User: The target is an SseB protein N-terminal domain-containing protein from Microbacteriaceae, possibly just one domain of it. Where does this 84-residue minibinder sit on it?

Target: MSLIDPTPETVATLDALSDAARARPGDFAAMDALWRAVYALPHWSFIARGSEDAPSPFIGQLANGPMVLAFTTRQRAHGGALAAGLDEEAASRVLSVPLPGAVEWLAAFAQQGVAGVVFDMPEQGYMAPLQNLLPMQAHIASTPPA

Starting binder: MKPYSEMTPKEKKEFKLYGLKQISVKTFKRLKRKMKAAYKKAAKEVRKELGKGASKKEFLKAYRKKLDETKEIRAIFKEMLENI

Co-folded model of the target and the binder:
Amino acid sequence: MSLIDPTPETVATLDALSDAARARPGDFAAMDALWRAVYALPHWSFIARGSEDAPSPFIGQLANGPMVLAFTTRQRAHGGALAAGLDEEAASRVLSVPLPGAVEWLAAFAQQGVAGVVFDMPEQGYMAPLQNLLPMQAHIASTPPA
Amino acid sequence: MKPYSEMTPKEKKEFKLYGLKQISVKTFKRLKRKMKAAYKKAAKEVRKELGKGASKKEFLKAYRKKLDETKEIRAIFKEMLENI
């Protein structure tokens, strides 16, 4: 069993939570359940870009701004890279960052103008503004589930 | 700004902590159907090209190559990103 990836059951739970949040837009409880499960992951995975000394996540360009592509599993990162048009060599470069450090690491990219993070494209595509990652971490750590 | 946990109930109601924008259910379902069809088409084409008797390893290698070459999956991915 991989220590980096969650179990298939955990991924299925995340997918169900994402579906529920999509069906009930603006429902705080649905969003809260989803993001608590995301922050409970042992790692967040990314398509590795940048230099050998300072790797960075792949950033997709949306009409509303640049977004980090993040993934719940290494397999989804690889598949997401291929779907985004990267070749096999680039798609094989997966960076997995353990939590909680992944949150702080990602949040720092807001200083470089990165607008948000989107998880599990193309399978799901749920997102958060980068400016909210640390407030969400603090909320999840200090507040029990509804 | 103050921490979320220190906000009043009114402030919490007004602060969009989970300011998540998602693809609409209708658009998401449409694009997922297109994607599923594209994956099935790629698999069918690879089976036809390799024929009877190809190993699972040979099939998976050819299937990954076919998916890498397809423009349809990339186009769907871009459309999904444009709708977030």

Expert: It lies across helices, strands and loops, on a surface that mixes hydrophobic side chains with charged ones and exposed backbone. All structures and binding outcomes here are predictions, with no experimental measurements behind them. Each mutant is built on and compared with the baseline, the best design so far.

User: What does K21Y+Q22N do?

Expert: Predicted binding is reduced, so the start remains the baseline. In the binder's loop, K21 only grazes the target, while Q22 hydrogen-bonds to the backbone of target R22 and rests on target Y126. The shorter asparagine may not reach as well, but the mutant has no reliable pose to check.

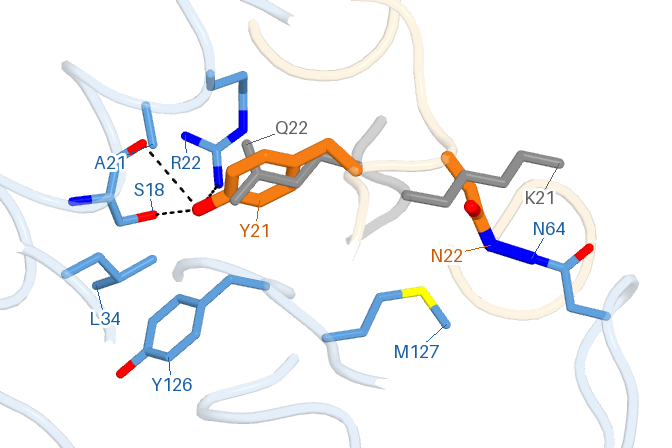
K21Y+Q22N near target R22, N64, Y126 and M127, with old side chains gray, new ones orange and target residues blue. In every panel, a dashed line is a polar contact in that particular model; the text counts only contacts that most of the models share.

User: And L20Y+F28N+R74E?

Expert: Predicted binding is about unchanged, and the baseline stays. Loop residue 20 moves from target M127 to A21, M31, L34 and Y126. In helix 2, residue 28 keeps target R22 but loses E123 and Q124, while residue 74 in helix 4 adds target A84 to G85. Gains and losses may cancel.

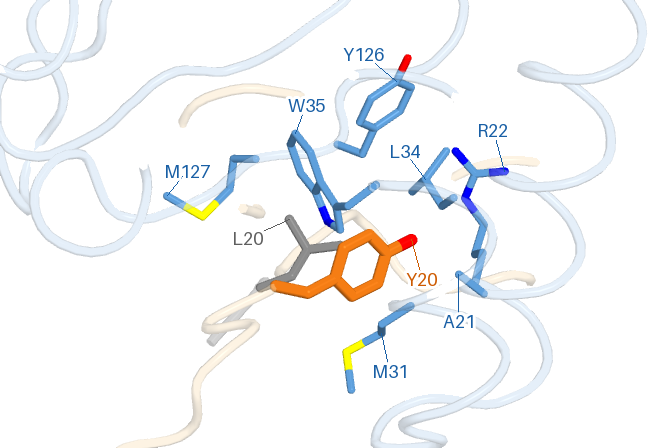
L20Y beside target A21, M31, L34, Y126 and M127.

User: What about I23M?

Expert: It is a far better predicted binder and becomes the baseline. Either side chain at this loop position only brushes target R22. Binder V25 gains target A23 and binder I84 gains target G125, but these contacts hardly explain so large an effect.

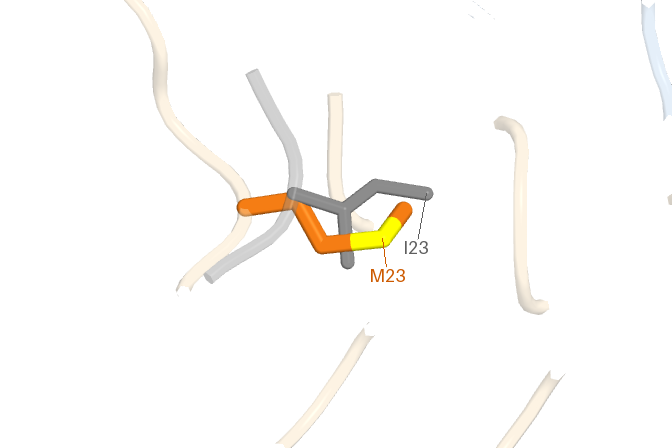
I23M, with no target residue close enough to draw.

User: How does Y18F+Q22V fare?

Expert: Predicted binding is greatly reduced, and neither swap is kept. Binder Y18, in the loop, lies against target F28, M31, W35 and M136 and hydrogen-bonds to target D32, whereas Q22 has no steady contact in this baseline. Losing the tyrosine hydroxyl could matter, but the swaps come together and the mutant cannot be placed confidently.

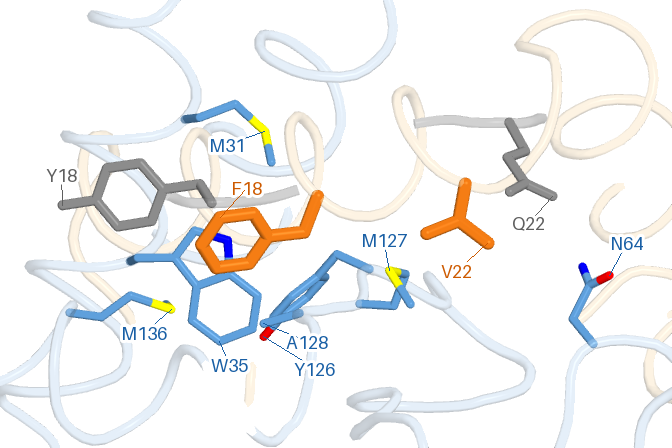
Y18F+Q22V laid onto the baseline pose, near target M31, W35, Y126 and M136.

User: What does K21Y do alone?

Expert: It is predicted to impair binding and is dropped. Neither lysine nor tyrosine holds a steady contact, but binder V25 loses target A23 and binder R64 loses target H78, suggesting an indirect effect.

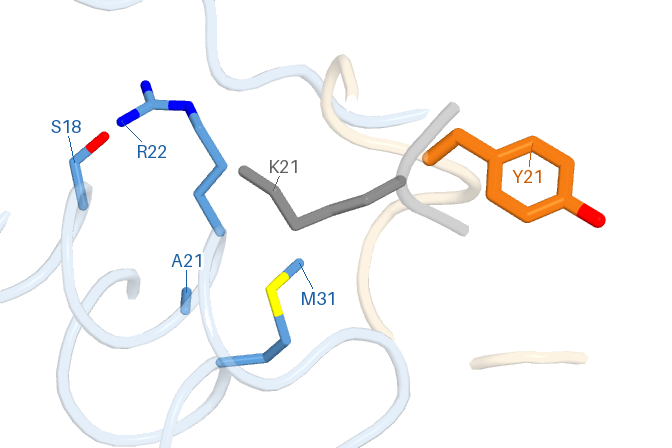
K21Y near target S18, A21, R22 and M31.

User: And Q22E+F28Q+I73Y?

Expert: This is expected to be a much weaker binder, so the baseline holds. Beforehand, binder F28 lies against target R22 and Q124, I73 in helix 4 touches target A83, and Q22 has no stable partner. The mutant's pose is too uncertain to show which change matters.

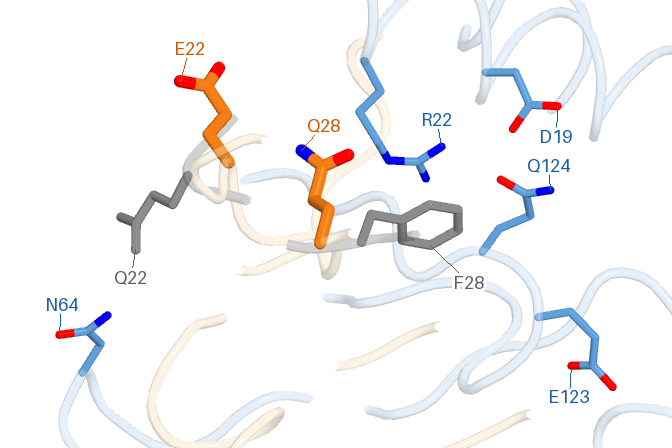
Q22E+F28Q laid onto the baseline pose, near target R22, N64, E123 and Q124.

User: What about F15Q+F28Q?

Expert: It is a far poorer predicted binder and is set aside. No dependable pose emerges. Since F15 in helix 1 only skims target F28, losing the binder's own F28 ring from target R22 and Q124 seems the likelier cause.

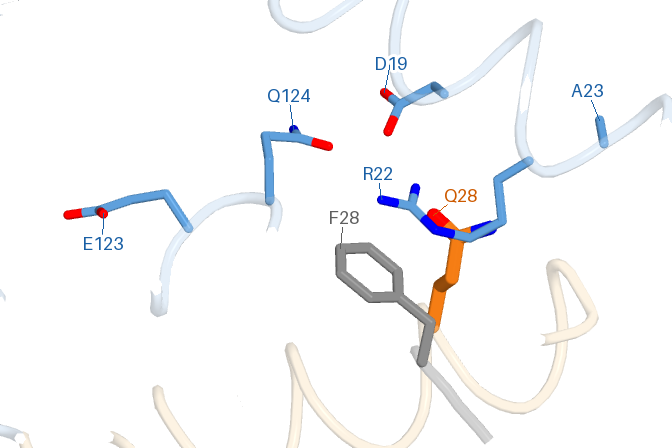
F28Q laid onto the baseline pose, near target R22, E123 and Q124.

User: How does G19W+D68F compare?

Expert: Predicted binding is reduced, and the baseline stays. Loop residue 19 goes from scarcely touching the target to lying on its M31, W35 and M136. Residue 68 in helix 3 trades a hydrogen bond to the backbone of target D87 for contact with target G79, L82 and P122. The pose shifts, so the added bulk may displace the binder.

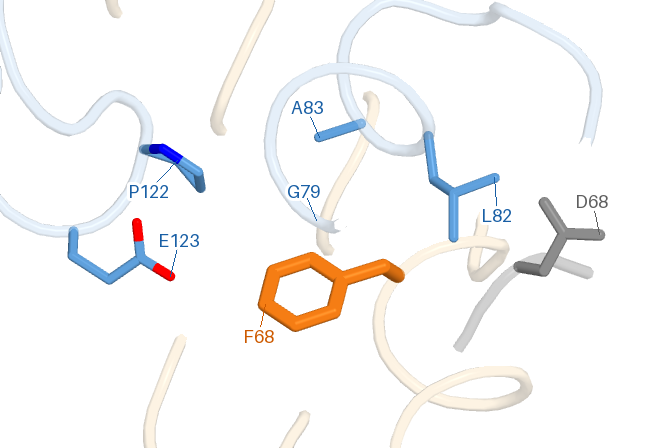
D68F near target G79, L82 and P122, with the old binder laid onto the new pose.

User: And D68G+I84F?

Expert: Predicted binding is greatly improved, making this the baseline. Glycine gives up the bond to target D87, while nearby binder R64 gains target L82 and E88. At the binder's tail, residue 84 exchanges target V118 for L62 and keeps M121, G125 and M127. Removing an aspartate near the target's acidic D87 and E88 may help, though neither swap is isolated.

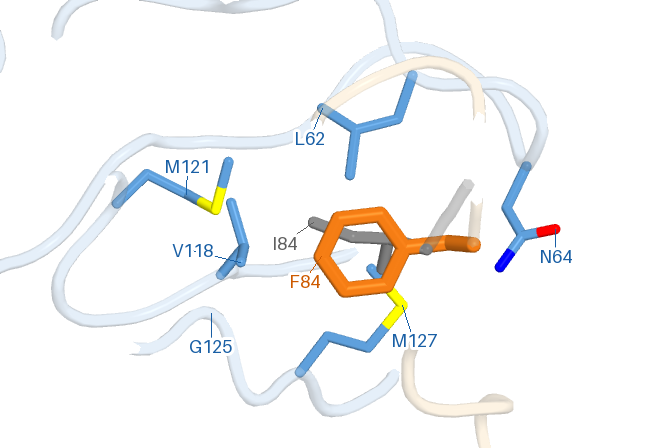
I84F among target L62, V118, M121, G125 and M127.

User: What does F28S do?

Expert: It is predicted to impair binding severely and is not kept. The binder's ring covers target R22, E123 and Q124, and with serine there is no trustworthy pose. These polar residues have carbon-rich stems, which probably suit a broad ring better than a tiny hydroxyl side chain.

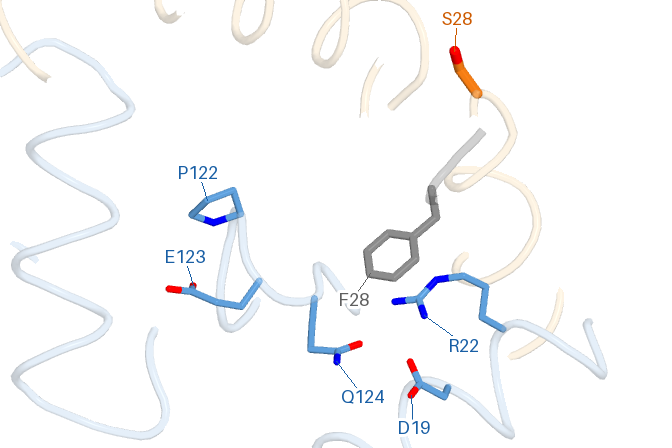
F28S laid onto the baseline pose, near target R22, E123 and Q124.

User: How about L20F+R74H+F84I?

Expert: This is a better predicted binder, and all three swaps enter the baseline. Residue 20 leaves target M67, M127 and P129, keeps A128, and reaches M31, W35, N132 and M136. Residue 74 adds target A83, and the restored I84 touches target V118 instead of L62. Binder K21 gains a backbone-to-backbone hydrogen bond with target M127, though binder K16 and L17 lose contacts. A ring plausibly suits the methionine and tryptophan patch, but cannot take sole credit.

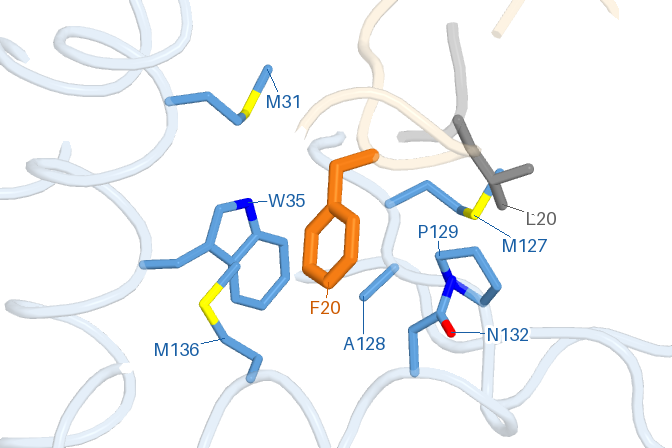
L20F among target M31, W35, A128, N132 and M136.

User: And F15Y?

Expert: Predicted binding is essentially unchanged, so F15 stays. Tyrosine loses phenylalanine's contacts with target N132, P135 and M136, and binder F20 sheds some too. New contacts may compensate, including a hydrogen bond from the backbone of binder K16 to target N132.

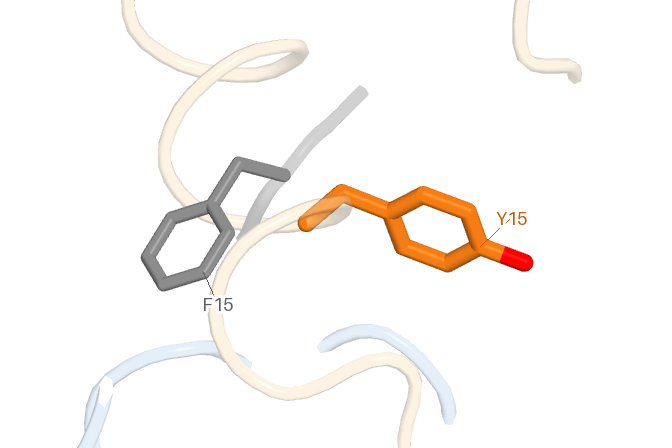
F15Y, with the old binder laid onto the new pose and no target residue close enough to draw.

User: What about L81V?

Expert: It is a comparable predicted binder, and the baseline holds. In helix 4, the shorter valine keeps target L62 and M121 but loses L69 and V118. Binder M23 and I84 pick up target M121, perhaps offsetting that.

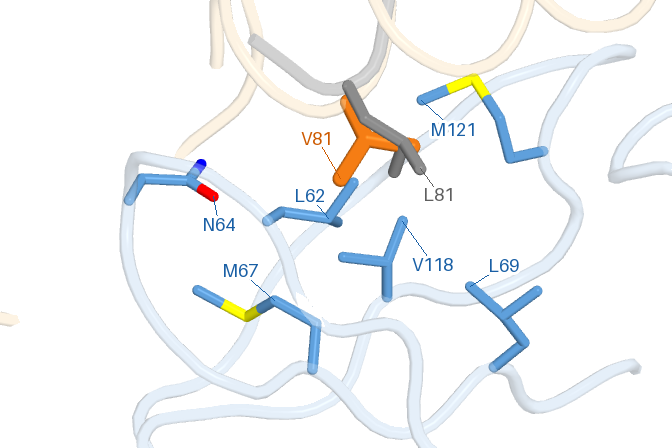
L81V near target L62, L69, V118 and M121.

User: How does Q22N+F28D fare?

Expert: Predicted binding is sharply reduced, and both swaps are dropped. In this baseline, Q22 hydrogen-bonds to target S18 and the backbone of target R22. Asparagine shortens that reach, and aspartate replaces the binder's ring with a negative charge near target E123. Either could hurt, but the mutant's placement is unresolved.

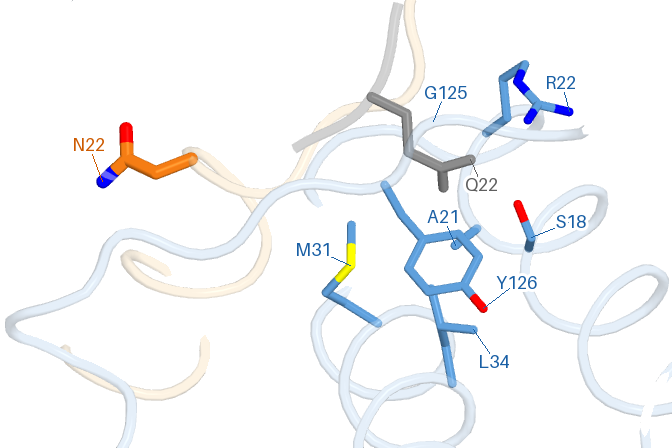
Q22N laid onto the baseline pose, near target S18, R22 and Y126.

User: And M35V+F77M?

Expert: Predicted binding stays about the same, as the baseline keeps its place. Residue 35 in helix 2 loses target P122. In helix 4, methionine at 77 retains target G80, A83, M121 and P122 but not L69 or A84, so a long, flexible hydrophobic chain seems able to replace much of the ring.

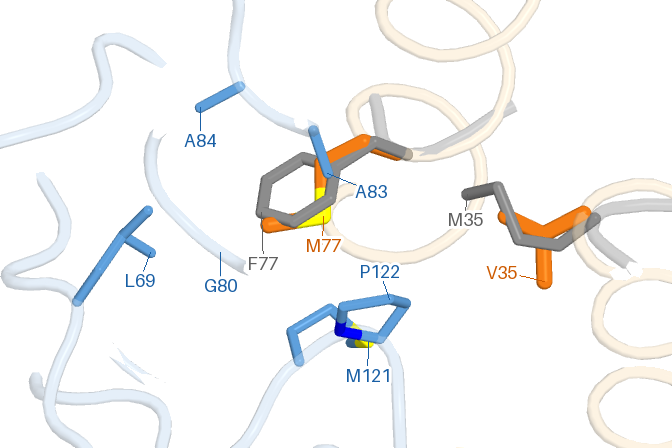
M35V+F77M near target L69, A83, M121 and P122.

User: What does F20M+Q22N+G68N do?

Expert: It is expected to be a weaker binder and is not carried forward. Residue 20 keeps target M31 and W35 but trades A128, N132 and M136 for L34 and M127. Residue 22 loses its hydrogen bonds, and binder K21 its pairing with target M127. A new bond from N68 to the backbone of target L86 apparently cannot make up for the loop's losses.

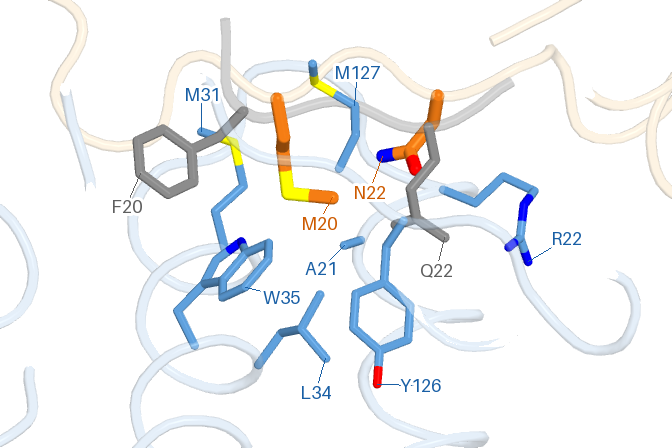
F20M+Q22N near target R22, M31, W35 and M127.

User: How about E72D?

Expert: Predicted binding is roughly unchanged, and E72 stays. Neither acid at this helix 4 position has a lasting target contact, which probably explains the tolerance.

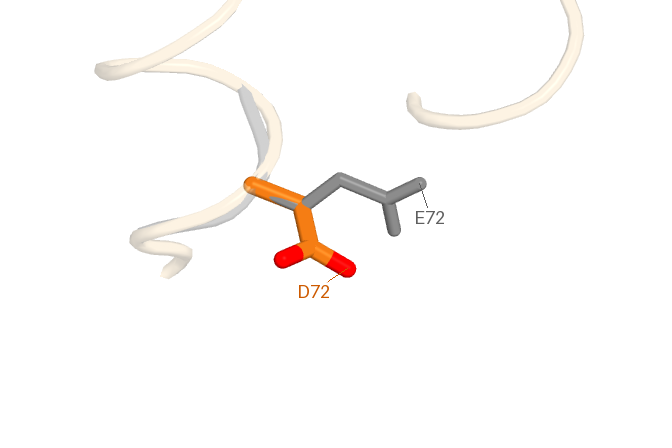
E72D, with no target residue near enough to show.

User: And F77V+I84M?

Expert: It is a poorer predicted binder, so the baseline stands. Valine keeps only target A83 and A84, losing L69, G80, M121 and P122. Although residue 84 adds target M121 and Y126, the likely cost is a side chain at 77 too short to span its patch.

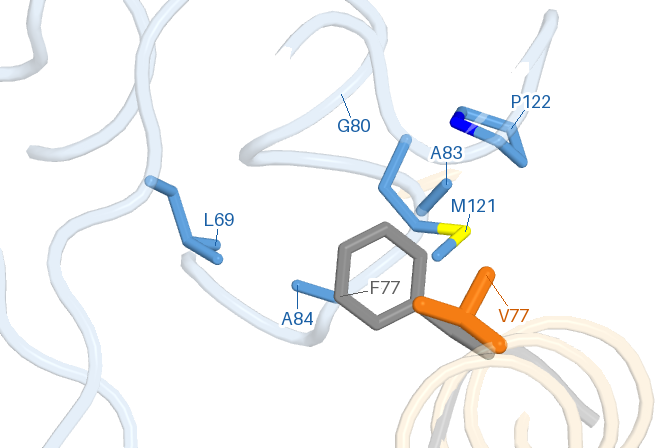
F77V near target L69, A83, A84, M121 and P122.

User: Which design is best overall?

Expert: The one carrying L20F+I23M+D68G+R74H. It is a far better predicted binder than the start, with a confidently modelled interface.

Its sequence: MKPYSEMTPKEKKEFKLYGFKQMSVKTFKRLKRKMKAAYKKAAKEVRKELGKGASKKEFLKAYRKKLGETKEIHAIFKEMLENI

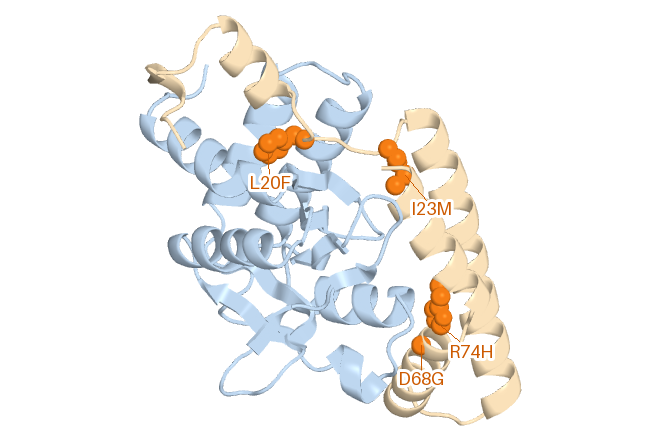
The whole final complex, with the target pale blue, the binder pale orange and side chains that differ from the start as orange spheres.

User: What does this target want from a binder?

Expert: The predictions favor a loop with aromatic F20 on target M31, W35 and M136, the K21 backbone paired with target M127, and a glutamine at 22 reaching target S18 and R22. In helix 2, they favor phenylalanine at 28 across target R22, E123 and Q124. Hydrophobic side chains at binder 77, 80, 81 and 84 cover the patch around target M121, with methionine tolerated at 77 and valine at 81. Methionine at binder 23 is strongly favored over isoleucine for unclear reasons, while support for F20, G68 and H74 comes only from combined swaps.

The clearest swaps to avoid are F28S and K21Y, each predicted to impair binding alone. Other polar residues at binder 28 look risky, although asparagine is tolerated in one combination. Less certainly, the predictions disfavor replacing Q22, removing the Y18 hydroxyl, adding bulk at 19 and 68, or shrinking 77 to valine.